User: The target is SdhE, an FAD assembly factor from Gammaproteobacteria, and the binder is an antibody Fv.

Target sequence: MLELDLLLEPFVRQRYAQLDAQTQALYRRLLDCEDQQLFDWFLKKQPVPDTELAAMVGEIQLFQRERELNR

Starting design: VH: EVQLVQSGAEVKKPGESLKISCKGSGYTSTLHWDGWVRQMPGKGLEWMGIIYPGDSDTRYSPSFQGQVTISADKSISTAYLQWSSLKASDTAMYYCARSRFSAVYFHFWGQGTLVTVSS VL: DIVMTQSPDSLAVSLGERATINCKSSQSLSLEGMVGDPLAWYQQKPGQPPKLLIYWAFIRASGVPDRFSGSGSGTDFTLTISSLQAEDVAVYYCQQSVNKYLTFGQGTKVEIK

Modelled complex:
């Protein structure tokens, strides 16, 4: 899904390699979710029921917010 | 497993300088913030400041701005807290803490460094 | 500066009963489009460093028992211990981290009644 790819690509490019192994695994687990779930969480802003996935979503959202504020 | 090990307890006199350290191990990433938290005897937690070791971006609580210096050496995974001239009111427990993410929630804590400043 | 005020200052609760700690901020912590509000809860037992319990207002940290939960948004937040255990005797602190400037609440001491 193009919208998801455009949203996640800056994080993967700029942050993923800097994460510890546990957090990289959490990111990969997030990507294993269906595109509809990711769309609902990131674009429709629906609640994330799994607490570890919610933490990963929050980190990505904070990155995006800070990138927008520093333009 | 991430561990934060702080330098040992200090007994100092007013006017002396001091630099205490916090060394992290078991961590393979630089995407984190290191923080310092003061706890005076019998009192609550006070945030002093944080540093992002990647670029040395440093943020101080207004109460501690100009009172201490926070620094880091990312090559040895170590953060520092420094006074140029200690006061008796600096007597406290000092904790280092580290975030797991760039969002600042202290997932990891050092054992604390007790600093006693008396004549 | 965002001031965090906890209530009560101390709380005595019988074993197995519910403990409720409130935290109020001097201004809203909400950030549009985020998973939660930038608020954390810590537990500190005597002679020990603090331990993270909750972050993003509701997310339990790894290894934290299910009896701990966080809720609230904006200016009003709650830590709930659904069934108090002996090992839960501690001081609890809330902490906001808006724009990476942090403040702690004054702490709430929880004791067994």
């Amino acid at each position: 899904m193009l919208e998801l790819d455009l949203l996640l690509e800056p994080f993967v490019r700029q942050r993923y390699a800097q994460l510890d192994a546990q957090t990289q695994a959490l990111y990969r687990r997030l990507l294993d979710c269906e595109d509809q779930q990711l769309f609902d969480w990131f674009l429709k802003k629906q609640p994330v029921p799994d607490t570890e996935l919610a933490a990963m979503v929050g980190e990505i959202q904070l990155f995006q917010r800070e990138r927008e504020l520093n333009r | 497993e991430v561990q934060l090990v702080q330098s040992g307890a200090e007994v100092k006199k007013p006017g002396e300088s001091l630099k205490i350290s916090c060394k992290g191990s078991g961590y393979t990433s630089t995407l984190h913030w290191d923080g310092w938290v003061r706890q005076m005897p019998g009192k609550g937690l006070e945030w002093m400041g944080i540093i992002y070791p990647g670029d040395s971006d440093t943020r101080y609580s207004p109460s501690f701005q100009g009172q201490v210096t926070i620094s880091a050496d990312k090559s040895i995974s170590t953060a520092y807290l420094q006074w140029s001239s200690l006061k008796a009111s600096d007597t406290a427990m000092y904790y280092c803490a580290r975030s797991r993410f760039s969002a600042v929630y202290f997932h990891f804590w050092g054992q604390g460094t007790l600093v006693t400043v008396s004549s | 500066d965002i001031v965090m005020t906890q209530s009560p200052d101390s709380l005595a609760v019988s074993l197995g009963e519910r403990a409720t700690i409130n935290c109020k901020s001097s201004q809203s912590l909400s950030l549009e489009g985020m998973v939660g509000d930038p608020l954390a809860w810590y537990q500190q037992k005597p002679g020990q460093p603090p331990k993270l319990l909750i972050y993003w207002a509701f997310i339990r940290a790894s290894g934290v028992p299910d009896r701990f939960s966080g809720s609230g948004s904006g200016t009003d937040f709650t830590l709930t211990i659904s069934s108090l255990q002996a090992e839960d005797v501690a001081v609890y602190y809330c902490q906001q981290s808006v724009n990476k400037y942090l403040t702690f609440g004054q702490g709430t001491k929880v004791e067994i009644k």

How does this design sit?

Advisor: Every structure here is computed, and each change in binding reflects how a prediction rates the variant's interface, not a measurement. Numbering runs sequentially along each chain, without an antibody scheme.

Heavy-chain Ser29 and Leu31, in CDR-H1, lie around target Gln18 and Leu19. In CDR-H3, Phe101, Ser102 and Ala103 converge on target Glu59. The light-chain CDR-L1 and CDR-L2 loops follow the target helix from Thr51 to Arg65, and Lys100 in CDR-L3 forms a salt bridge with target Glu66.

User: What does heavy-chain F101R/S102K with light-chain I59W do?

Advisor: Phe101 rests on target Thr23, Ala55 and Glu59, Ser102 hydrogen-bonds to Glu59, and Ile59 covers target Thr51, Ala54 and Ala55. The variant is predicted to bind far worse than the start, with no reliable pose. Positive charges might seem to suit Glu59, but these bulkier side chains may not fit.

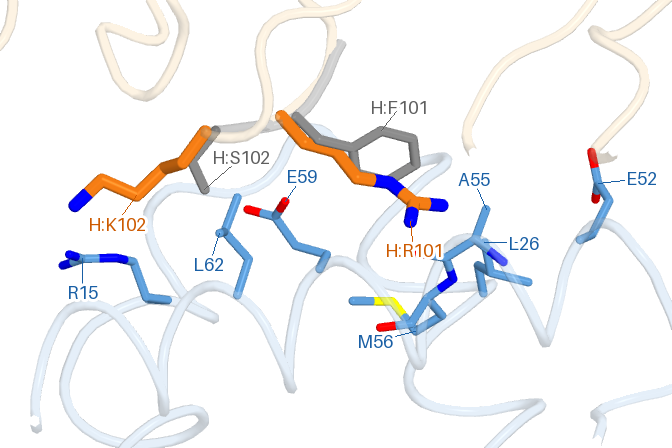
Heavy-chain F101R/S102K overlaid on the earlier pose near target Arg15, Ala55 and Glu59, with old side chains gray, new ones orange and target residues blue. The close-ups each come from a single predicted structure, whose polar contacts are dashed; a bond that most other predictions lack is treated as absent in the text.

User: And heavy-chain F101R with light-chain M34S/W56N?

Advisor: Besides Phe101, this replaces Met34, which lies on target Gln61 and Leu62, and Trp56, which covers target Gly58. Predicted binding is much weaker, and placement is uncertain. Swapping hydrophobic side chains for polar ones probably strips away useful packing.

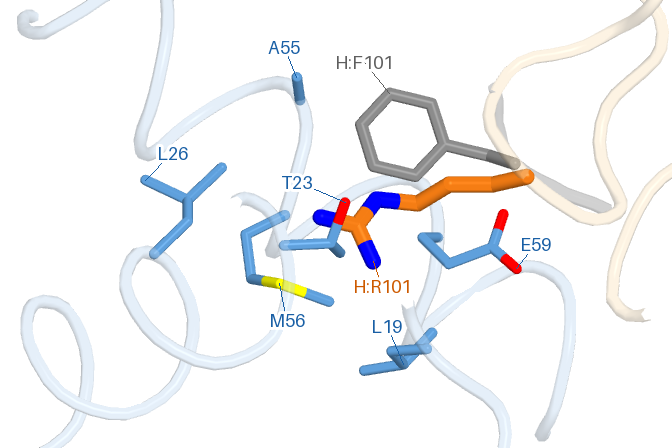
Heavy-chain F101R overlaid on the earlier pose, near target Thr23, Ala55 and Glu59.

User: How about heavy-chain F101L/S102G with light-chain K100G?

Advisor: Phe101 and Ser102 both meet target Glu59, while Lys100 pairs with target Glu66. This round is predicted to bind far worse and yields no dependable pose. Glycine cannot make that salt bridge, though no substitution is tested alone here.

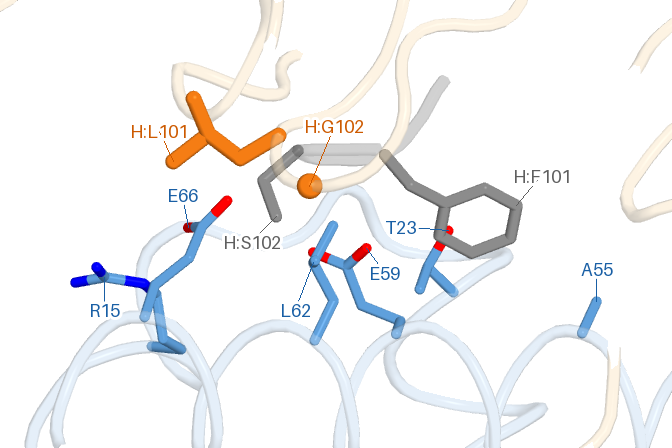
Heavy-chain F101L/S102G overlaid on the earlier pose, near target Thr23 and Glu59.

User: What follows from heavy-chain T30Q/R100F with light-chain M34N?

Advisor: Thr30 only grazes target Gln18, Arg100 brushes the target around Gln22 and Thr23, and Met34 leans on target Gln61 and Leu62. The design is predicted to bind much more weakly, without a settled position. Losing methionine's packing is one plausible cause.

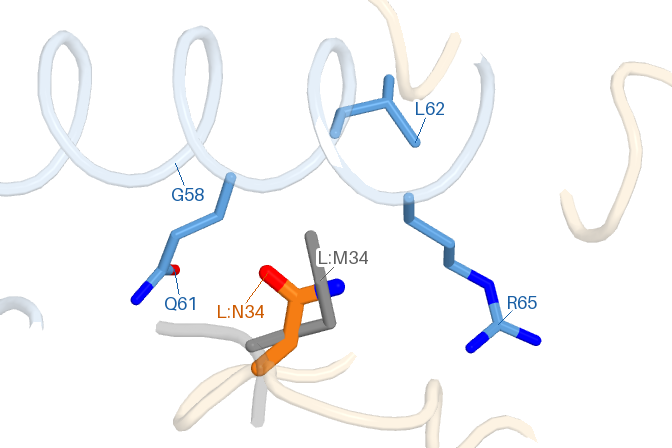
Light-chain M34N overlaid on the earlier pose, near target Gln61, Leu62 and Arg65.

User: What about heavy-chain L31N/H32Y/F101L?

Advisor: Leu31 sits against target Arg15, Gln18 and Leu19, His32 has no stable target contact, and Phe101 lies between target Thr23 and Glu59. Binding is predicted to be far worse. With no trustworthy pose, contacts cannot say why, and the starting design remains the running best.

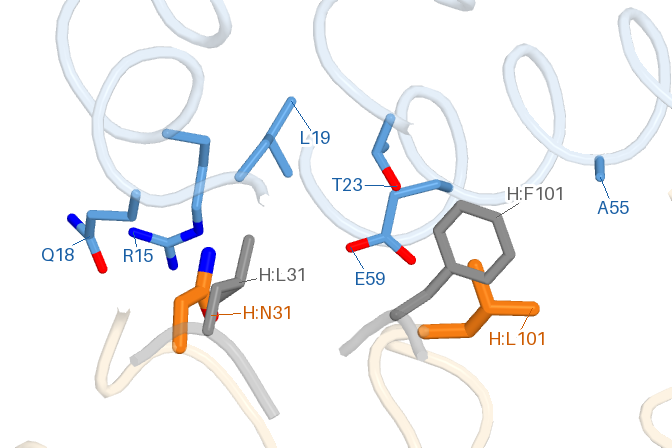
Heavy-chain L31N/F101L overlaid on the earlier pose, near target Arg15, Gln18 and Glu59.

User: And heavy-chain L31N alone?

Advisor: Leu31 offers only nonpolar contact to target Arg15, Gln18 and Leu19. The variant is predicted to bind better and becomes the running best. Asn31 keeps that packing and hydrogen-bonds to target Arg15 and Glu59. Heavy-chain Tyr52 also gains a hydrogen bond to Gln18, and Ser102 to Arg15. An amide, both donor and acceptor, seems to suit this polar patch. The previous round's loss therefore likely involves its other substitutions.

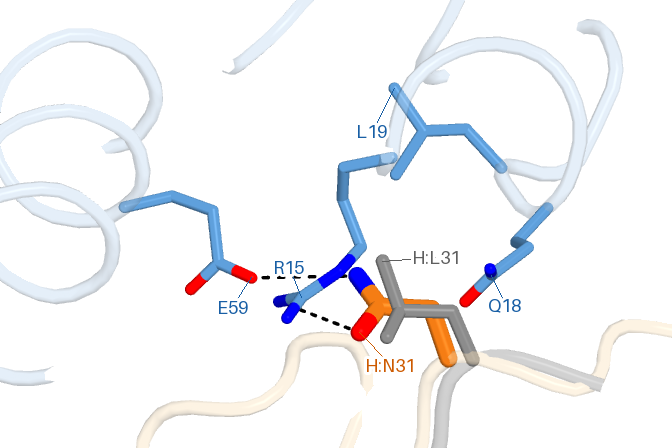
Heavy-chain L31N among target Arg15, Gln18, Leu19 and Glu59.

User: How does heavy-chain F101N/S102W with light-chain V35A fare?

Advisor: Phe101 touches target Thr23, Ala55 and Glu59, and Ser102 bonds to target Arg15 and Glu59. Val35 covers target Ala54 and Gly58, its backbone bonding to Gln61. The combination is predicted to bind far more weakly than the running best.

The pose moves. Trp102 reaches target Leu62 and Glu66, but Asn101 touches only Glu59, Ala35 keeps only the backbone bond, and heavy-chain Asn31 loses its bond to Glu59. Tryptophan's new contacts apparently cannot offset these losses.

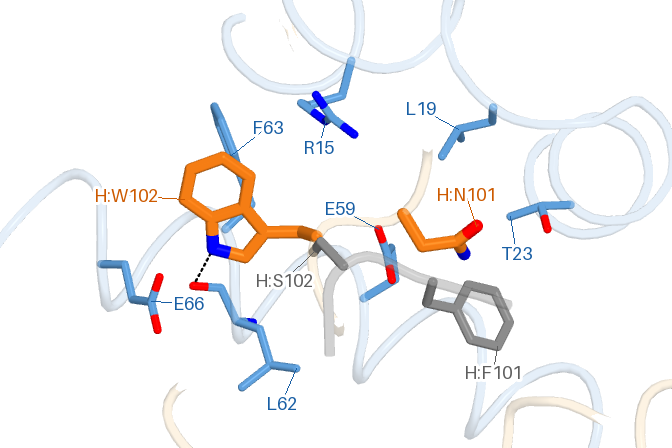
Heavy-chain F101N/S102W near target Arg15, Glu59, Leu62 and Glu66.

User: What happens with heavy-chain Y52W and light-chain G33H/K100N?

Advisor: Tyr52, in CDR-H2, hydrogen-bonds to target Gln18, Gly33's backbone bonds to target Gln61, and Lys100 pairs with target Glu66. This variant is predicted to bind much worse, with no convincing pose. Removing both the hydroxyl and the positive charge may weaken separate anchors at once.

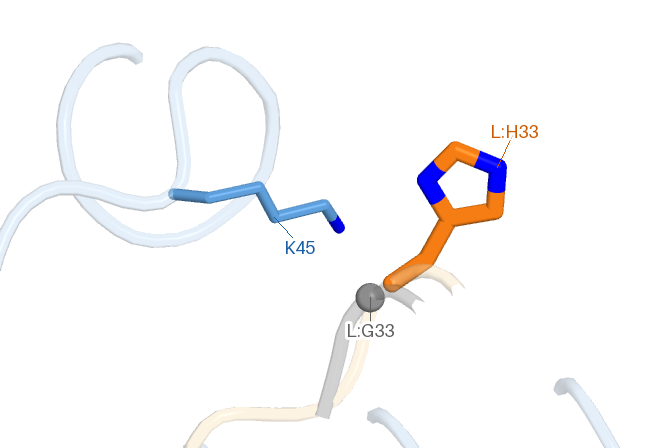
Light-chain G33H near target Lys45.

User: And heavy-chain S29T/F101H with light-chain G33S?

Advisor: Ser29 bonds to the backbone of target Gln18 and touches Asp20, Phe101 rests on target Thr23, Ala55 and Glu59, and Gly33 bonds to target Gln61. Far weaker binding is predicted. The substitutions look mild, and without a reliable pose the loss goes unexplained.

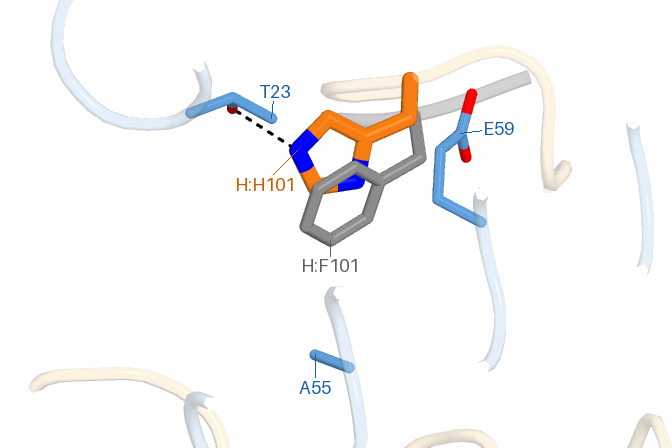
Heavy-chain F101H near target Thr23, Ala55 and Glu59.

User: What does light-chain G33E/V35T/G36Y do?

Advisor: In CDR-L1, Gly33 and Val35 bond to target Gln61 through their backbones, Val35 also covers target Ala54 and Gly58, and Gly36 makes no lasting contact. The design is predicted to bind more tightly, so these substitutions join the running best.

Glu33 forms a salt bridge with target Arg65. Thr35 adds a side-chain hydrogen bond to Gln61 and touches target Lys45, while Tyr36 rests on Ala54 and bonds to the backbone of target Val48. Light-chain Asn99 gains a bond to Arg65, though heavy-chain Phe101 leaves target Ala55. Matching charge and supplying hydroxyls probably help, but the credit cannot be divided.

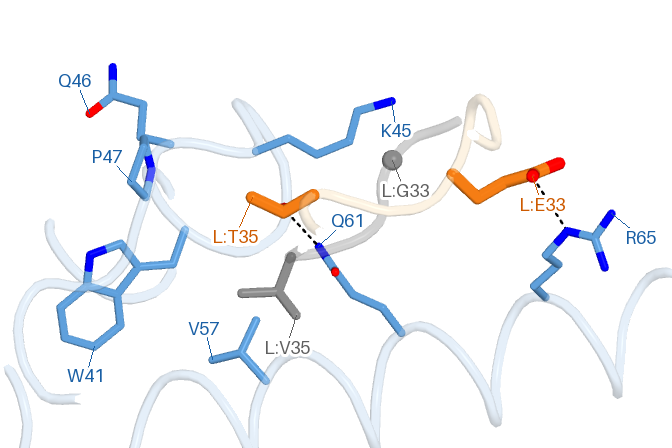
Light-chain G33E/V35T near target Lys45, Gln61 and Arg65.

User: How about heavy-chain R100Q/S102F with light-chain Y55L?

Advisor: Arg100 skims target Gln22 and Thr23, Ser102 bonds to target Arg15 and Glu59, and framework Tyr55 rests on target Ala55. The result is predicted to bind far worse. Gln100 and Leu55 make no stable contact. Phe102 lies against target Arg15, Leu62 and Phe63, while heavy-chain Asn31 loses Arg15. As with tryptophan, a large ring here may disturb its neighbours.

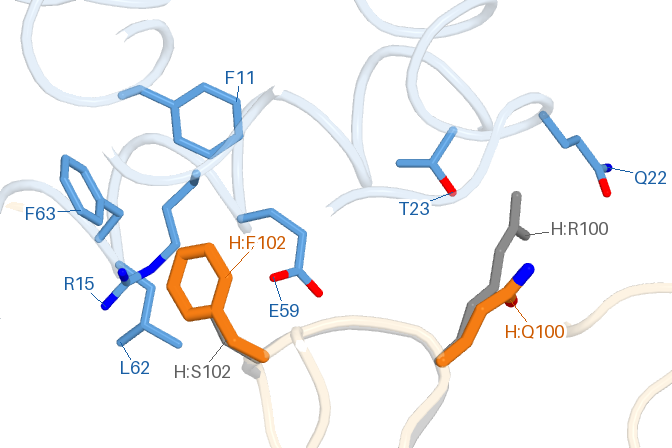
Heavy-chain R100Q/S102F near target Arg15, Thr23, Glu59 and Phe63.

User: What about heavy-chain Y27W?

Advisor: Tyr27, in CDR-H1, lies against target Asp20. Predicted binding is about the same, and tyrosine stays. Trp27 has no consistent target contact, suggesting this peripheral touch contributes little.

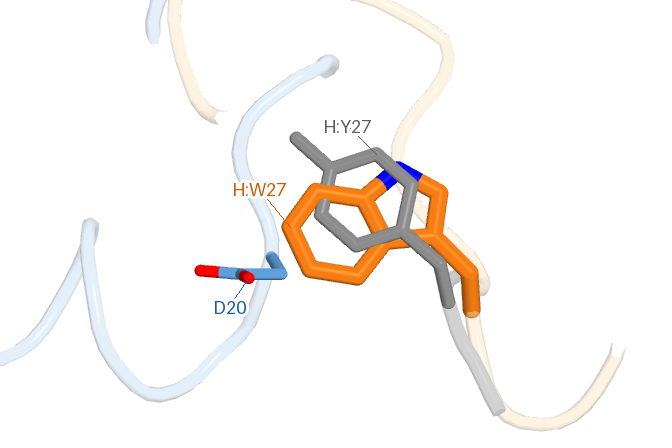
Heavy-chain Y27W near target Asp20.

User: And heavy-chain S29N?

Advisor: Ser29 bonds to the backbone of target Gln18 and touches Leu19 and Asp20. The variant is predicted to bind about as well, so serine stays. Asn29 keeps only the Leu19 contact, which suggests the hydrogen bond is dispensable.

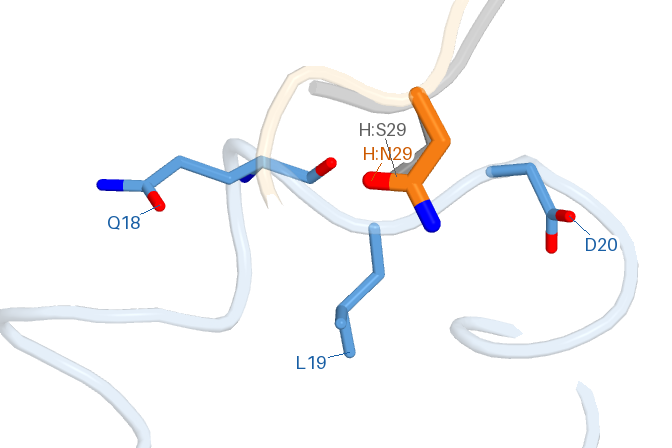
Heavy-chain S29N beside target Gln18, Leu19 and Asp20.

User: What comes of light-chain L31F/T35I/Y36R?

Advisor: Leu31 leans on target Arg65, Thr35 bonds to target Gln61, and Tyr36 meets target Val48 and Ala54. This design is predicted to bind much more weakly and finds no firm pose. Both hydroxyls disappear, and arginine adds positive charge near target Lys45; either could hurt.

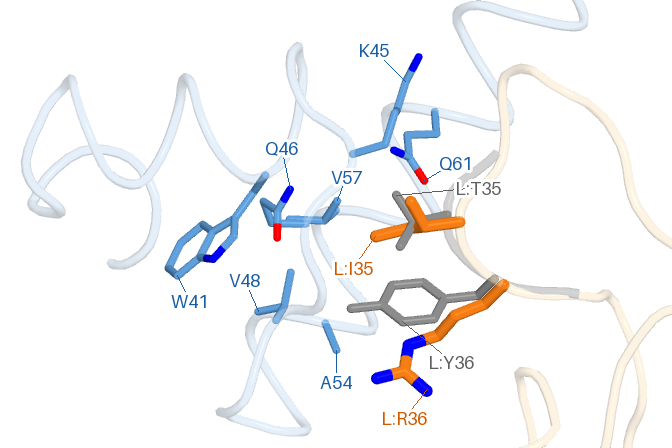
Light-chain T35I/Y36R near target Lys45, Val48, Ala54 and Gln61.

User: And heavy-chain S29D with light-chain Y36R/Y55G?

Advisor: Ser29 contacts target Gln18 through Asp20, Tyr36 meets target Val48 and Ala54, and Tyr55 covers target Ala55. Binding is predicted to be far worse, with placement unresolved. Removing both rings probably uncovers the alanine patch, and Asp29 might repel Asp20.

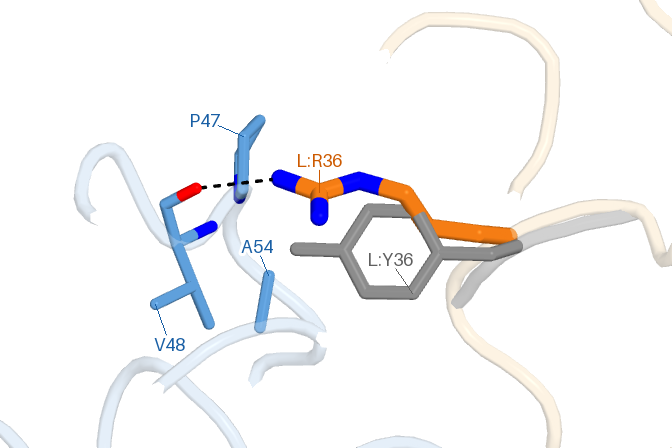
Light-chain Y36R near target Pro47, Val48 and Ala54.

User: What does heavy-chain G54H/F101L/S102G do?

Advisor: Gly54, in CDR-H2, has no stable target contact, Phe101 touches target Thr23 and Glu59, and Ser102 bonds to target Arg15 and Glu59. The variant is predicted to bind better and becomes the running best.

His54 rests on target Gln18, and heavy-chain Thr30 gains hydrogen bonds to that glutamine. Leu101 keeps phenylalanine's contacts, Gly102 keeps the backbone bond to Glu59, and light-chain Trp56 gains target Ala55, although heavy-chain Asn31 loses Arg15. Smaller CDR-H3 side chains may let the other loops settle, but no substitution is isolated. The same F101L/S102G pair appears in a far worse prediction with light-chain K100G on the starting design, so context matters.

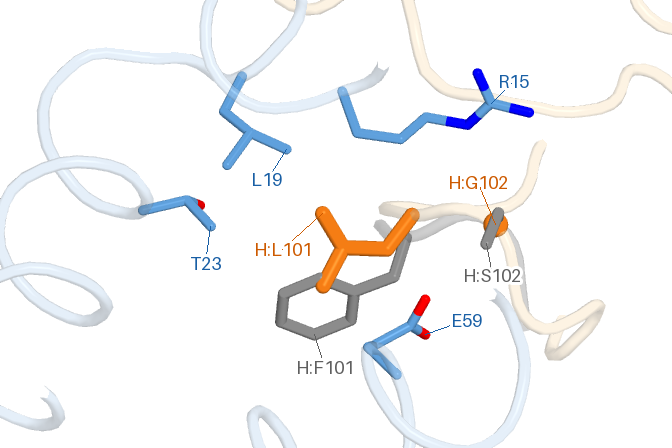
Heavy-chain F101L/S102G near target Arg15, Thr23 and Glu59.

User: How about heavy-chain Y52P with light-chain L31G/F58L?

Advisor: Tyr52 bonds to target Gln18, Leu31 leans on target Arg65, and Phe58 grazes target Thr51 and Ala54. This round is predicted to bind far more weakly. Pro52 and Leu58 make no stable contact, and Gly31 hardly reaches Arg65. Heavy-chain His54 gains a bond to Gln18, but heavy-chain Thr30 loses its backbone bonds there. The design probably loosens at both ends of the site.

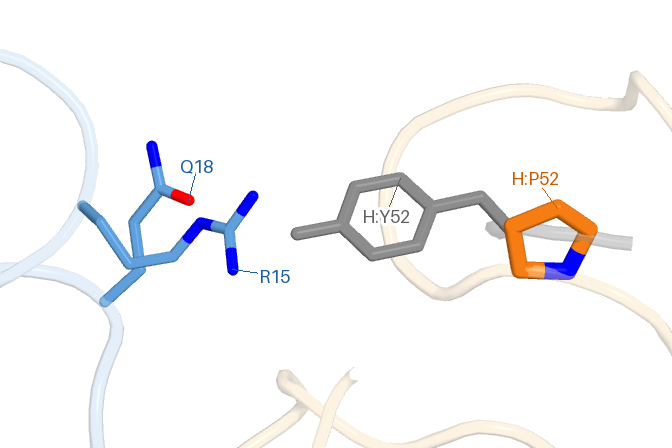
Heavy-chain Y52P near target Arg15 and Gln18.

User: And light-chain K100Y?

Advisor: Lys100 forms the salt bridge with target Glu66. The variant is predicted to bind worse, so lysine stays. Tyr100 touches target Leu62 and hydrogen-bonds to Glu66. Heavy-chain Arg59 now pairs with Glu66, but heavy-chain Asp57 comes close to that like charge. A neutral ring seems an incomplete replacement for lysine's positive charge.

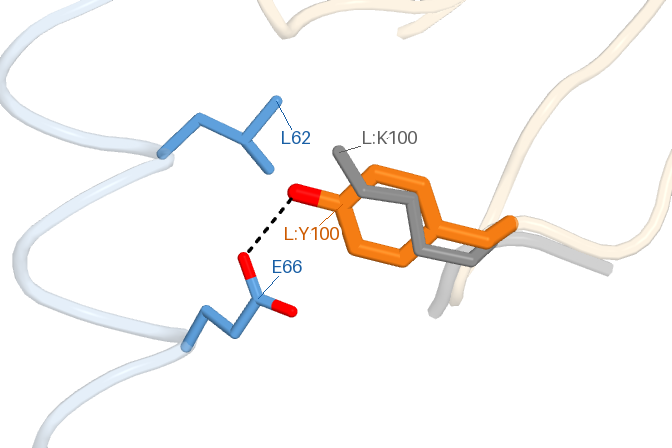
Light-chain K100Y beside target Leu62 and Glu66.

User: Which design is best overall, and what does this target want?

Advisor: It carries heavy-chain L31N/G54H/F101L/S102G and light-chain G33E/V35T/G36Y. It is predicted to bind far better than the start, with a confidently modelled interface.

Final design: VH: EVQLVQSGAEVKKPGESLKISCKGSGYTSTNHWDGWVRQMPGKGLEWMGIIYPHDSDTRYSPSFQGQVTISADKSISTAYLQWSSLKASDTAMYYCARSRLGAVYFHFWGQGTLVTVSS VL: DIVMTQSPDSLAVSLGERATINCKSSQSLSLEEMTYDPLAWYQQKPGQPPKLLIYWAFIRASGVPDRFSGSGSGTDFTLTISSLQAEDVAVYYCQQSVNKYLTFGQGTKVEIK

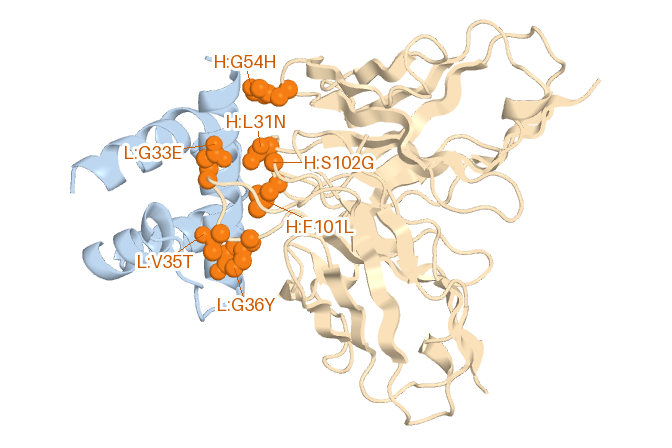
The whole final complex, with the target pale blue, the binder pale orange and side chains that differ from the start as orange spheres.

The predictions favor polar side chains around target Gln18: heavy-chain Thr30, Asn31, Tyr52 and His54. At target Glu59 they favor backbone hydrogen bonds from heavy-chain 102 and 103, with a small residue at 102 and a hydrophobic one at 101.

Along the target helix from Ala54 to Leu62, they favor hydrophobic cover from light-chain Met34, Tyr36, Tyr55, Trp56 and Ile59, with Thr35's hydroxyl at Gln61. Charges are best matched, with light-chain Glu33 facing target Arg65 and light-chain Lys100 facing target Glu66.

They argue against bulk at heavy-chain 102, polar replacements at heavy-chain 101 or light-chain 34, arginine at light-chain 36, and losing the charge at light-chain 100. Only the last is tested alone, so the other warnings remain tentative.